Q: The target is the LPS export ABC transporter periplasmic protein LptC, from Spirosomataceae, and the binder is a designed miniprotein of 66 residues.
Target sequence: MRLFLGLLLLGILTSCKKNGETETPFVYLGPIMTIDDLAVTYSDSGRVAVKMSTAVQEKMQNEDEYYPKAIYVNFINEDAVEYSSLRGDSGRYIKKEDHYIIMGNVFFYNREEQQSLSTNELIWNPKKKKIYTDKRVQVNTPTDQLIGNGMESDQDFSNYKFIGGITGYFKVDSLITQPDTSQSRVLN
Starting binder sequence: EPDVEVKASRIIVYLGNLTAIYYPARRLLQVFEDGELLIQDEGNAVFDLPEEVQEELERIQEALQQ

Predicted starting complex, target first:
Amino acid sequence: MRLFLGLLLLGILTSCKKNGETETPFVYLGPIMTIDDLAVTYSDSGRVAVKMSTAVQEKMQNEDEYYPKAIYVNFINEDAVEYSSLRGDSGRYIKKEDHYIIMGNVFFYNREEQQSLSTNELIWNPKKKKIYTDKRVQVNTPTDQLIGNGMESDQDFSNYKFIGGITGYFKVDSLITQPDTSQSRVLN
Amino acid sequence: EPDVEVKASRIIVYLGNLTAIYYPARRLLQVFEDGELLIQDEGNAVFDLPEEVQEELERIQEALQQ
């Protein structure tokens, strides 16, 4: 019976052998791809419609994109003229939402209307051709400066609406005068 | 039919212990394994790369065709 017990012990020892190694750091959290001095040209129906540039794009494993440097976007109309432009100090593309978030000294300009939008954060959806923000917004026209909360616009800035209403209004003199914040009225 | 053209000075792809660095203007590809240079190619041709790196470069090329 000793041989039978010896076989059981040997079988037990053999079956108990495992690779119990613990791996070191678990998840790589950096980018899977980095692109330096990126310039993108998007064409629609054989015509250039959007140009974008930035010093650095970082693509993440979840397909989000980080733009830690200034991002510049130019929109081109059917006459091949750069009609609107957008810039910020940084940006992110959120894959789950399919939109861009542009952050820091955000400036959006329509050349034809000679009007601009300034804010701290702007969401741009290129597929819907829309921009919006829920932040404080300043709009400058040739004659007026408007301040409000929240705004929605087409990406060429041809049509816009203050969502949270207008909280300030000044008349702007082309000879560079101080804004008059005591004058408030609804425009647009 | 949307079309996307991409230009860059440098493209870096991270895949496990491999790092592929491509310089389009120089047509220079460098592949590092654990920080050591494994492959360097100067030209229009891409070396026969590890399959995972080649798949990632093909994904980049596909994105350039959008």
All structures and binding outcomes discussed here are computed predictions, not laboratory measurements. The first mutant is E5I/K7Q/I12R/R59H. How does it compare with the starting design?

A: Predicted binding is essentially unchanged, so the starting design stays the best design so far. E5 and K7 lie on the binder's strand 1, and their backbones hydrogen-bond to the target's T41 and A39. I5 and Q7 keep those bonds. On strand 2, R12 keeps the backbone bond to the target's T34 and adds a salt bridge with its D36. R59, on the helix, has no lasting contact with the target, and neither does H59. The pose also shifts. Perhaps the new salt bridge adds little because D36 is already paired with the binder's R10.

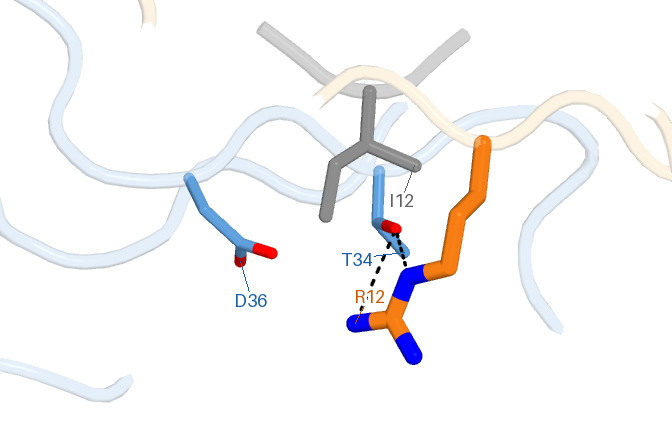
Close-up of I12R with the target's T34 and D36; the old side chain is gray, the new one orange and the target's residues blue. Only one of the repeated predictions is pictured each time, with dashes for its possible hydrogen bonds; the discussion ignores those that don't recur across predictions.

Q: What happens with D3K/K7Y/I60V, made from the same starting design?

A: This mutant is much less likely to bind, by the model, and is not kept. Before the change, the backbones of D3 and K7 on strand 1 hydrogen-bond to the target's S43 and A39, while I60 on the helix rests against its M33. Afterwards the model cannot place the binder reliably, so no new contacts can be read. D3K reverses a charge, K7Y brings in a bulky aromatic ring and I60V trims a nonpolar side chain. Nothing here shows which of them matters most.

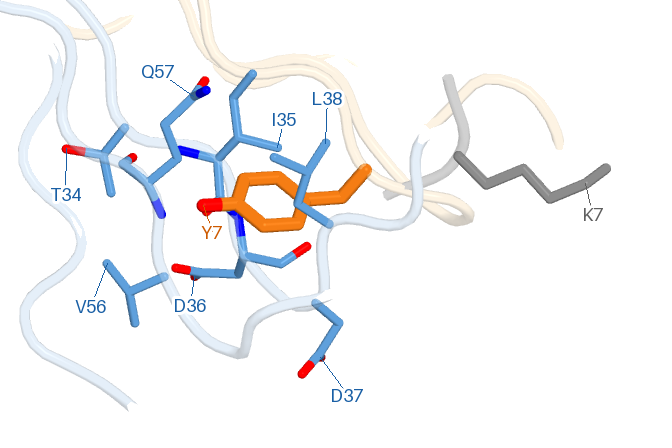
Close-up of K7Y, with the variant laid onto the earlier design's pose, near the target's T34, I35, D36, D37, L38, V56 and Q57.

Q: Next is K7E/R10E/I11T/I60E, again on the starting design. Does it hold up?

A: No, the modelled interaction gets far weaker. R10, on strand 2, forms a salt bridge with the target's D36; E10 keeps the backbone bond there but sets a negative charge beside a negative charge. I11 touches M33 and I35 of the target, whereas the smaller, more polar T11 reaches only M33. On the helix, E60 loses I60's contact with M33. E7 keeps its backbone bond to A39, and the pose shifts. Charge repulsion at D36 is a likely contributor, though the loss of nonpolar contact could matter as much.

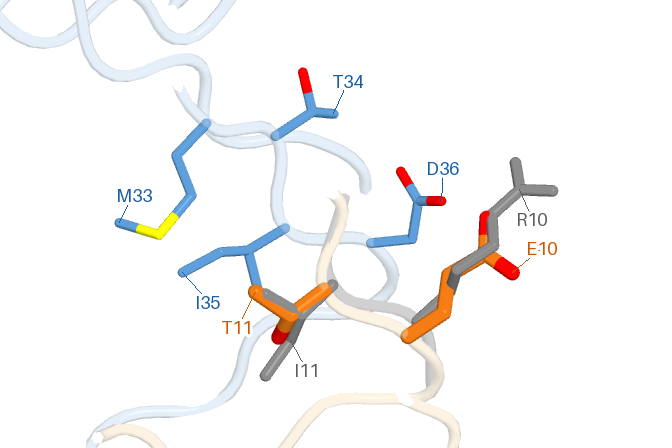
Close-up of R10E and I11T with the target's M33, T34, I35 and D36.

Q: And P2L/D3E/K7R, which changes only strand 1?

A: Binding is predicted to stay about level, and the best design so far remains the starting one. P2 makes only slight contact with the target's S43, while L2 lies against its Y42. E3 and R7 keep the backbone bonds to S43 and A39, and E1 gains one to S45. D3E and K7R both preserve charge, which may be why they are tolerated. The contacts don't explain why the additions at positions 1 and 2 bring no predicted gain.

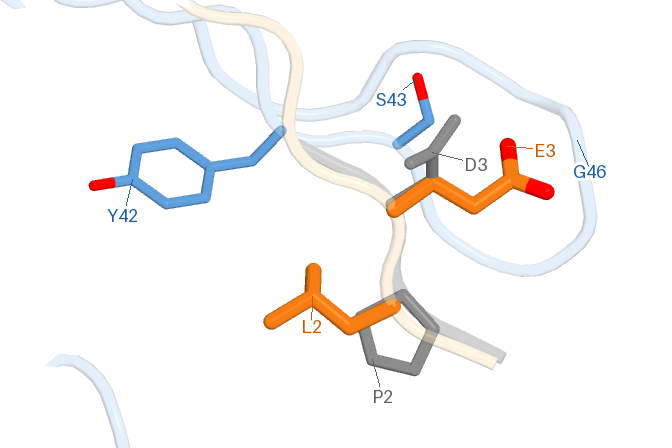
Close-up of D3E and P2L, with the old binder laid onto the new pose, near the target's Y42, S43 and G46.

Q: The next mutant is E5D/V6I/K7H/I12R. Does arginine at position 12 do more in this company?

A: The prediction shows no real difference, so nothing is carried forward. R12 again bridges to the target's D36, and it also touches T34 while keeping its backbone bond there. I6, one methylene larger than V6, makes firmer contact with V40. D5 and H7 retain the strand 1 backbone bonds to T41 and A39. As in the first mutant, an extra charge pair at D36 comes with no modelled benefit, possibly because R10 already serves that residue.

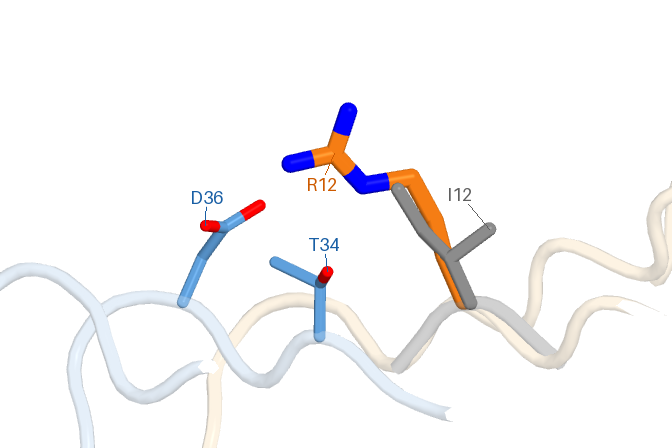
Close-up of I12R, with the old binder laid onto the new pose, near the target's T34 and D36.

Q: What about E5H/A8H/Y14F, which includes the loss of a single hydroxyl at position 14?

A: It is predicted to diminish binding severely. Y14, on strand 2, rests against the target's P31 and I32; F14 keeps the backbone bond to I32 but loses that side-chain packing. H5 still makes its backbone bond to T41, and H8, in the loop between the strands, now lies against I35. Meanwhile the pose shifts, and the side chain of S9 loses its hydrogen bond to the backbone of D36. That lost polar contact may contribute, but the three replacements cannot be separated.

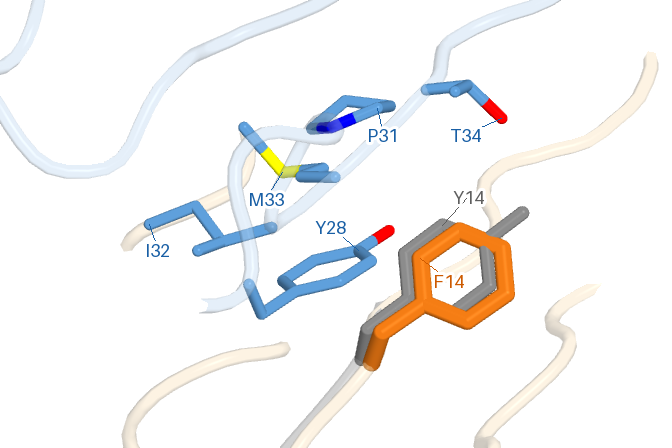
Close-up of Y14F with the target's Y28, P31, I32, M33 and T34.

Q: Position 14 changes again in P2A/V4L/Y14R, this time to a charged residue. Is that worse still?

A: No, this mutant comes out roughly even with the best design so far, which is unchanged. R14 gives up the contacts with P31 and I32 but lies against the target's Y28, and its backbone bond to I32 survives. On strand 1, L4 keeps V4's contact with Y42 and adds V40, while A2 also meets Y42. The pose shifts. The extra nonpolar contact from L4 may offset what is lost at position 14, though the mutant doesn't isolate either effect.

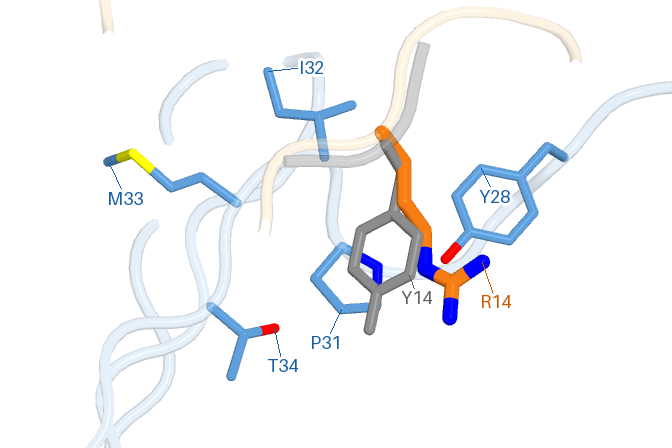
Close-up of Y14R with the target's Y28, P31, I32, M33 and T34.

Q: How does E1M/P2F/V4I fare, with three nonpolar replacements at the start of the chain?

A: The modelled interaction is neither clearly stronger nor clearly weaker. M1 gains a backbone bond to the target's S45, where E1 has only loose contact. F2 lies against Y42, an aromatic ring meeting another, and I4 keeps V4's place on that same tyrosine. The pose shifts slightly or more; the contacts alone don't say why these additions fail to help. V4I is a conservative change, so its retained contact is unsurprising.

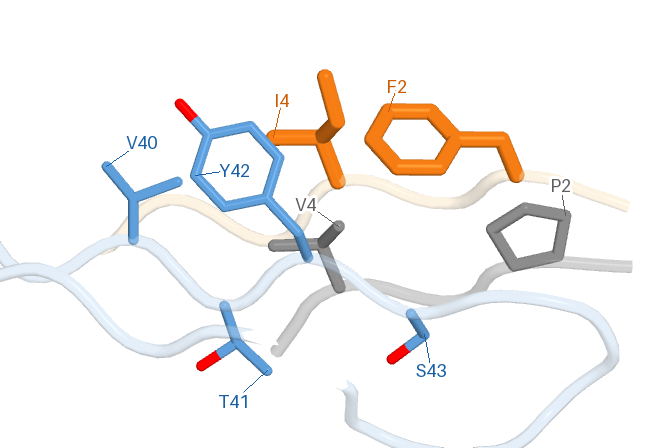
Close-up of V4I and P2F with the target's V40, T41, Y42 and S43.

Q: The next mutant is E1N/I12T/T19I/D41E, still on the starting design. Two of those positions are away from the target, so does anything change?

A: Yes, the modelled interaction gets stronger, and all four replacements are carried forward in the new best design so far. The direct contacts hardly explain it. N1 stays only loosely near S43 and S45, and T12 keeps the same backbone bond to T34 as I12. I19 and E41, on strands outside the interface, don't touch the target. The pose does shift, so an indirect effect on the binder's fold or placement is possible, but no single replacement can be credited.

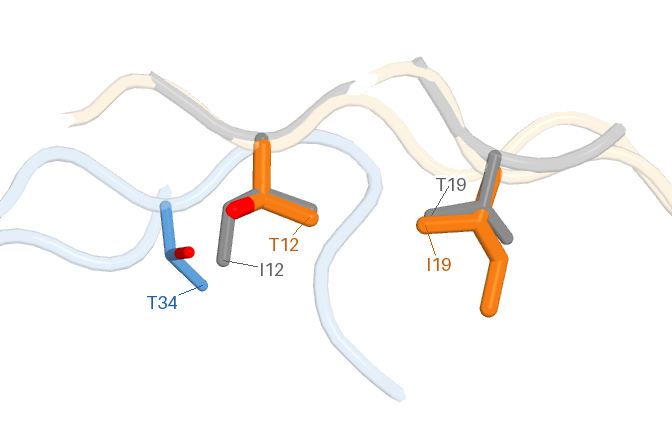
Close-up of I12T and T19I with the target's T34.

Q: On that new background, what does V13L/Y14K/R59E/I60H do?

A: It is less likely to bind, by the model, and is set aside. Y14 now touches the target's Y28, P31 and I32; K14 keeps only Y28 and the backbone bond to I32. L13 still meets M33, as V13 does, and H60 touches M33 and K59. E59 loses the slight contact R59 has with K59, and the pose shifts. Swapping an aromatic ring for a flexible charged chain plausibly costs packing at P31 and I32, but four replacements change together.

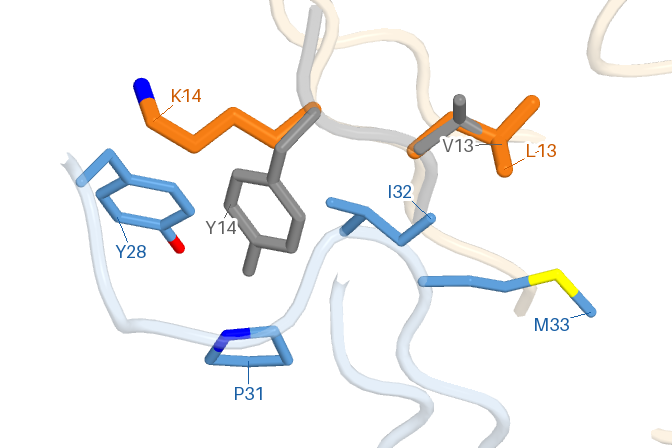
Close-up of Y14K and V13L, with the old binder laid onto the new pose, near the target's Y28, P31, I32 and M33.

Q: What of D3N/E5V/R10K/R59W, which keeps a positive charge at position 10?

A: Predicted binding holds steady, so the best design so far stays in place. K10 does everything listed for R10: it keeps the backbone bond, the packing and the salt bridge, all with the target's D36. N3 and V5 retain their backbone bonds to S43 and T41, while W59 makes no lasting contact. The pose shifts. Lysine and arginine are both positively charged, which fits the preserved pairing with D36.

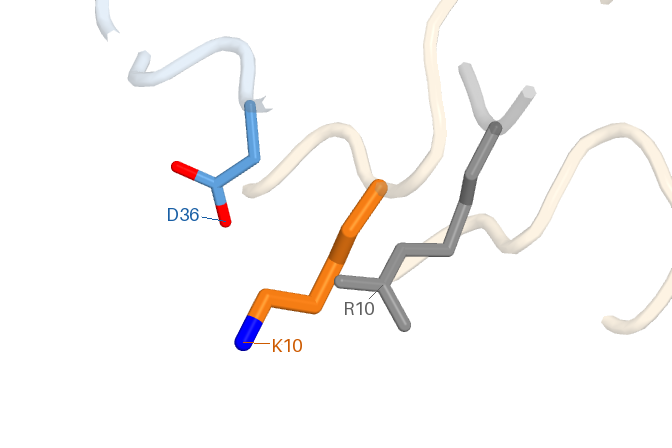
Close-up of R10K with the target's D36.

Q: Then N1Y/K7H/R59A: does a tyrosine at the first position find something to hold?

A: It doesn't, and the mutant is predicted to diminish binding. Y1 loses even the loose contact N1 has with the target's S43 and S45. A59 likewise gives up R59's slight touch on K59. H7 keeps the backbone bond to A39, and the pose shifts. The lost contacts are minor, so they don't fully account for the drop. Histidine at position 7 is unlikely to be the sole cause, since it also appears in an earlier mutant that holds level.

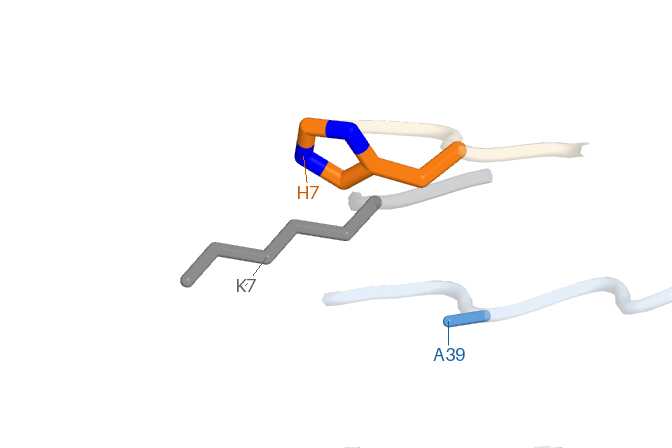
Close-up of K7H with the target's A39.

Q: V6L/K7R/T12I puts isoleucine back at position 12. Does that undo the earlier gain?

A: Not by this prediction: binding stays about the same, and T12 remains in the best design so far. I12 makes the same backbone bond to the target's T34. L6 trades V6's contact with V40 for one with L38, R7 keeps its bond to A39, and Y14 now touches M33 as the pose shifts. Since the side chain at position 12 adds no listed contact either way, threonine is probably not decisive by itself, though the other two replacements could mask an effect.

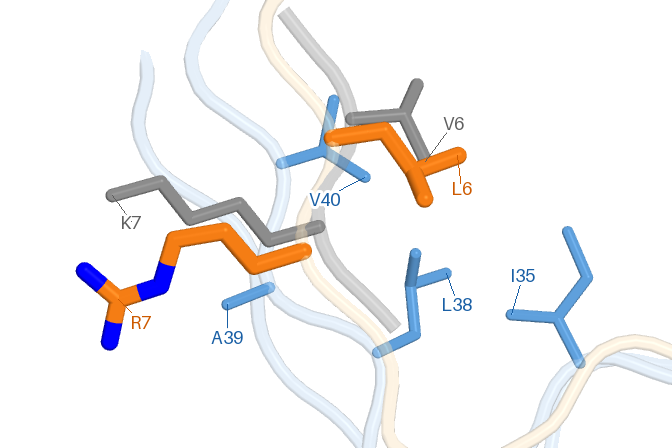
Close-up of V6L and K7R with the target's I35, L38, A39 and V40.

Q: The next mutant, R26E/Q61R/A63E, changes charges in a loop and on the helix. Can that matter?

A: By the model, it matters a great deal: this mutant is far more likely to bind, and all three replacements join the best design so far. None of the changed residues touches the target, before or after. Instead the pose shifts, and the binder's helix gains contacts elsewhere: P50 meets the target's M33 and I35, and Q54 meets M33. The added nonpolar contact from P50 may help explain the gain. Which replacement brings it about is unknown.

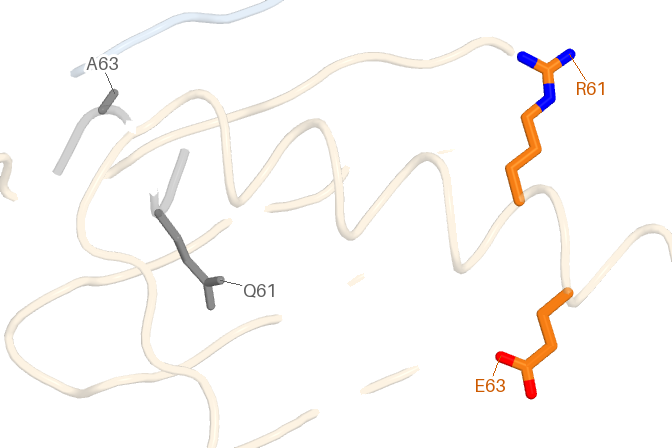
Close-up of A63E and Q61R, with the old binder laid onto the new pose and no target residue close enough to be drawn.

Q: Finally, V4A/R10Y/P50E on this latest design?

A: The modelled interaction gets far weaker, and the mutant is dropped. Y10 can hydrogen-bond to the target's D36 but loses R10's salt bridge. E50 pairs with K59 and still touches M33, yet loses P50's contact with I35. A4, though smaller, still touches Y42. The pose shifts, S9's side chain loses its bond to the backbone of D36, and Q54 leaves M33. Losing the positive charge opposite D36 is a plausible part of the drop, not a proven one.

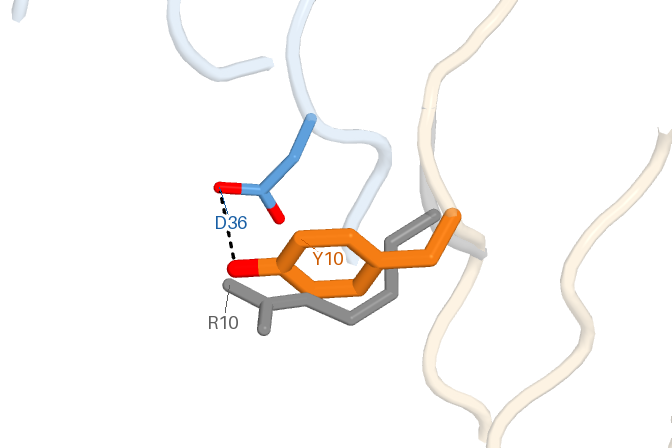
Close-up of R10Y with the target's D36.

Q: So which design finishes as the overall best?

A: It is the one carrying E1N/I12T/T19I/D41E and R26E/Q61R/A63E, predicted to bind far better than the start.
Final binder sequence: NPDVEVKASRITVYLGNLIAIYYPAERLLQVFEDGELLIQEEGNAVFDLPEEVQEELERIREELQQ

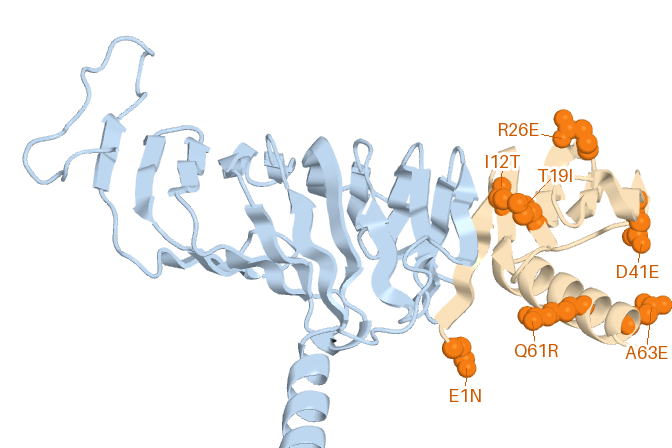
The whole final complex, with the target pale blue, the binder pale orange and the side chains that differ from the start as orange spheres.

Q: What does this target want from a binder?

A: The predictions favor two binder strands laid along the target's exposed strand. The backbones of D3, E5 and K7 bond to S43, T41 and A39; those of S9, R10, T12 and Y14 bond to D36, T34 and I32. Side chains at 3, 5 and 7 have some freedom: E3, N3, I5, D5, V5, Q7 and R7 all appear in mutants that hold level.

Position 10 most clearly favors a positive charge beside D36. Lysine holds level, while glutamate and tyrosine appear only in much weaker mutants. S9 is best left able to hydrogen-bond around D36. Nonpolar side chains suit positions 4 and 11, against Y42 and against M33 and I35, and P50 adds to that second patch. Position 14 is less certain: tyrosine is the safest choice, but arginine holds level in one mutant.

What to avoid is a negative charge near D36, and polar or charged replacements where the binder meets M33 and I35, though those losses always come in combination. Residues away from the interface deserve attention too, because the largest predicted gain comes from three that never touch the target.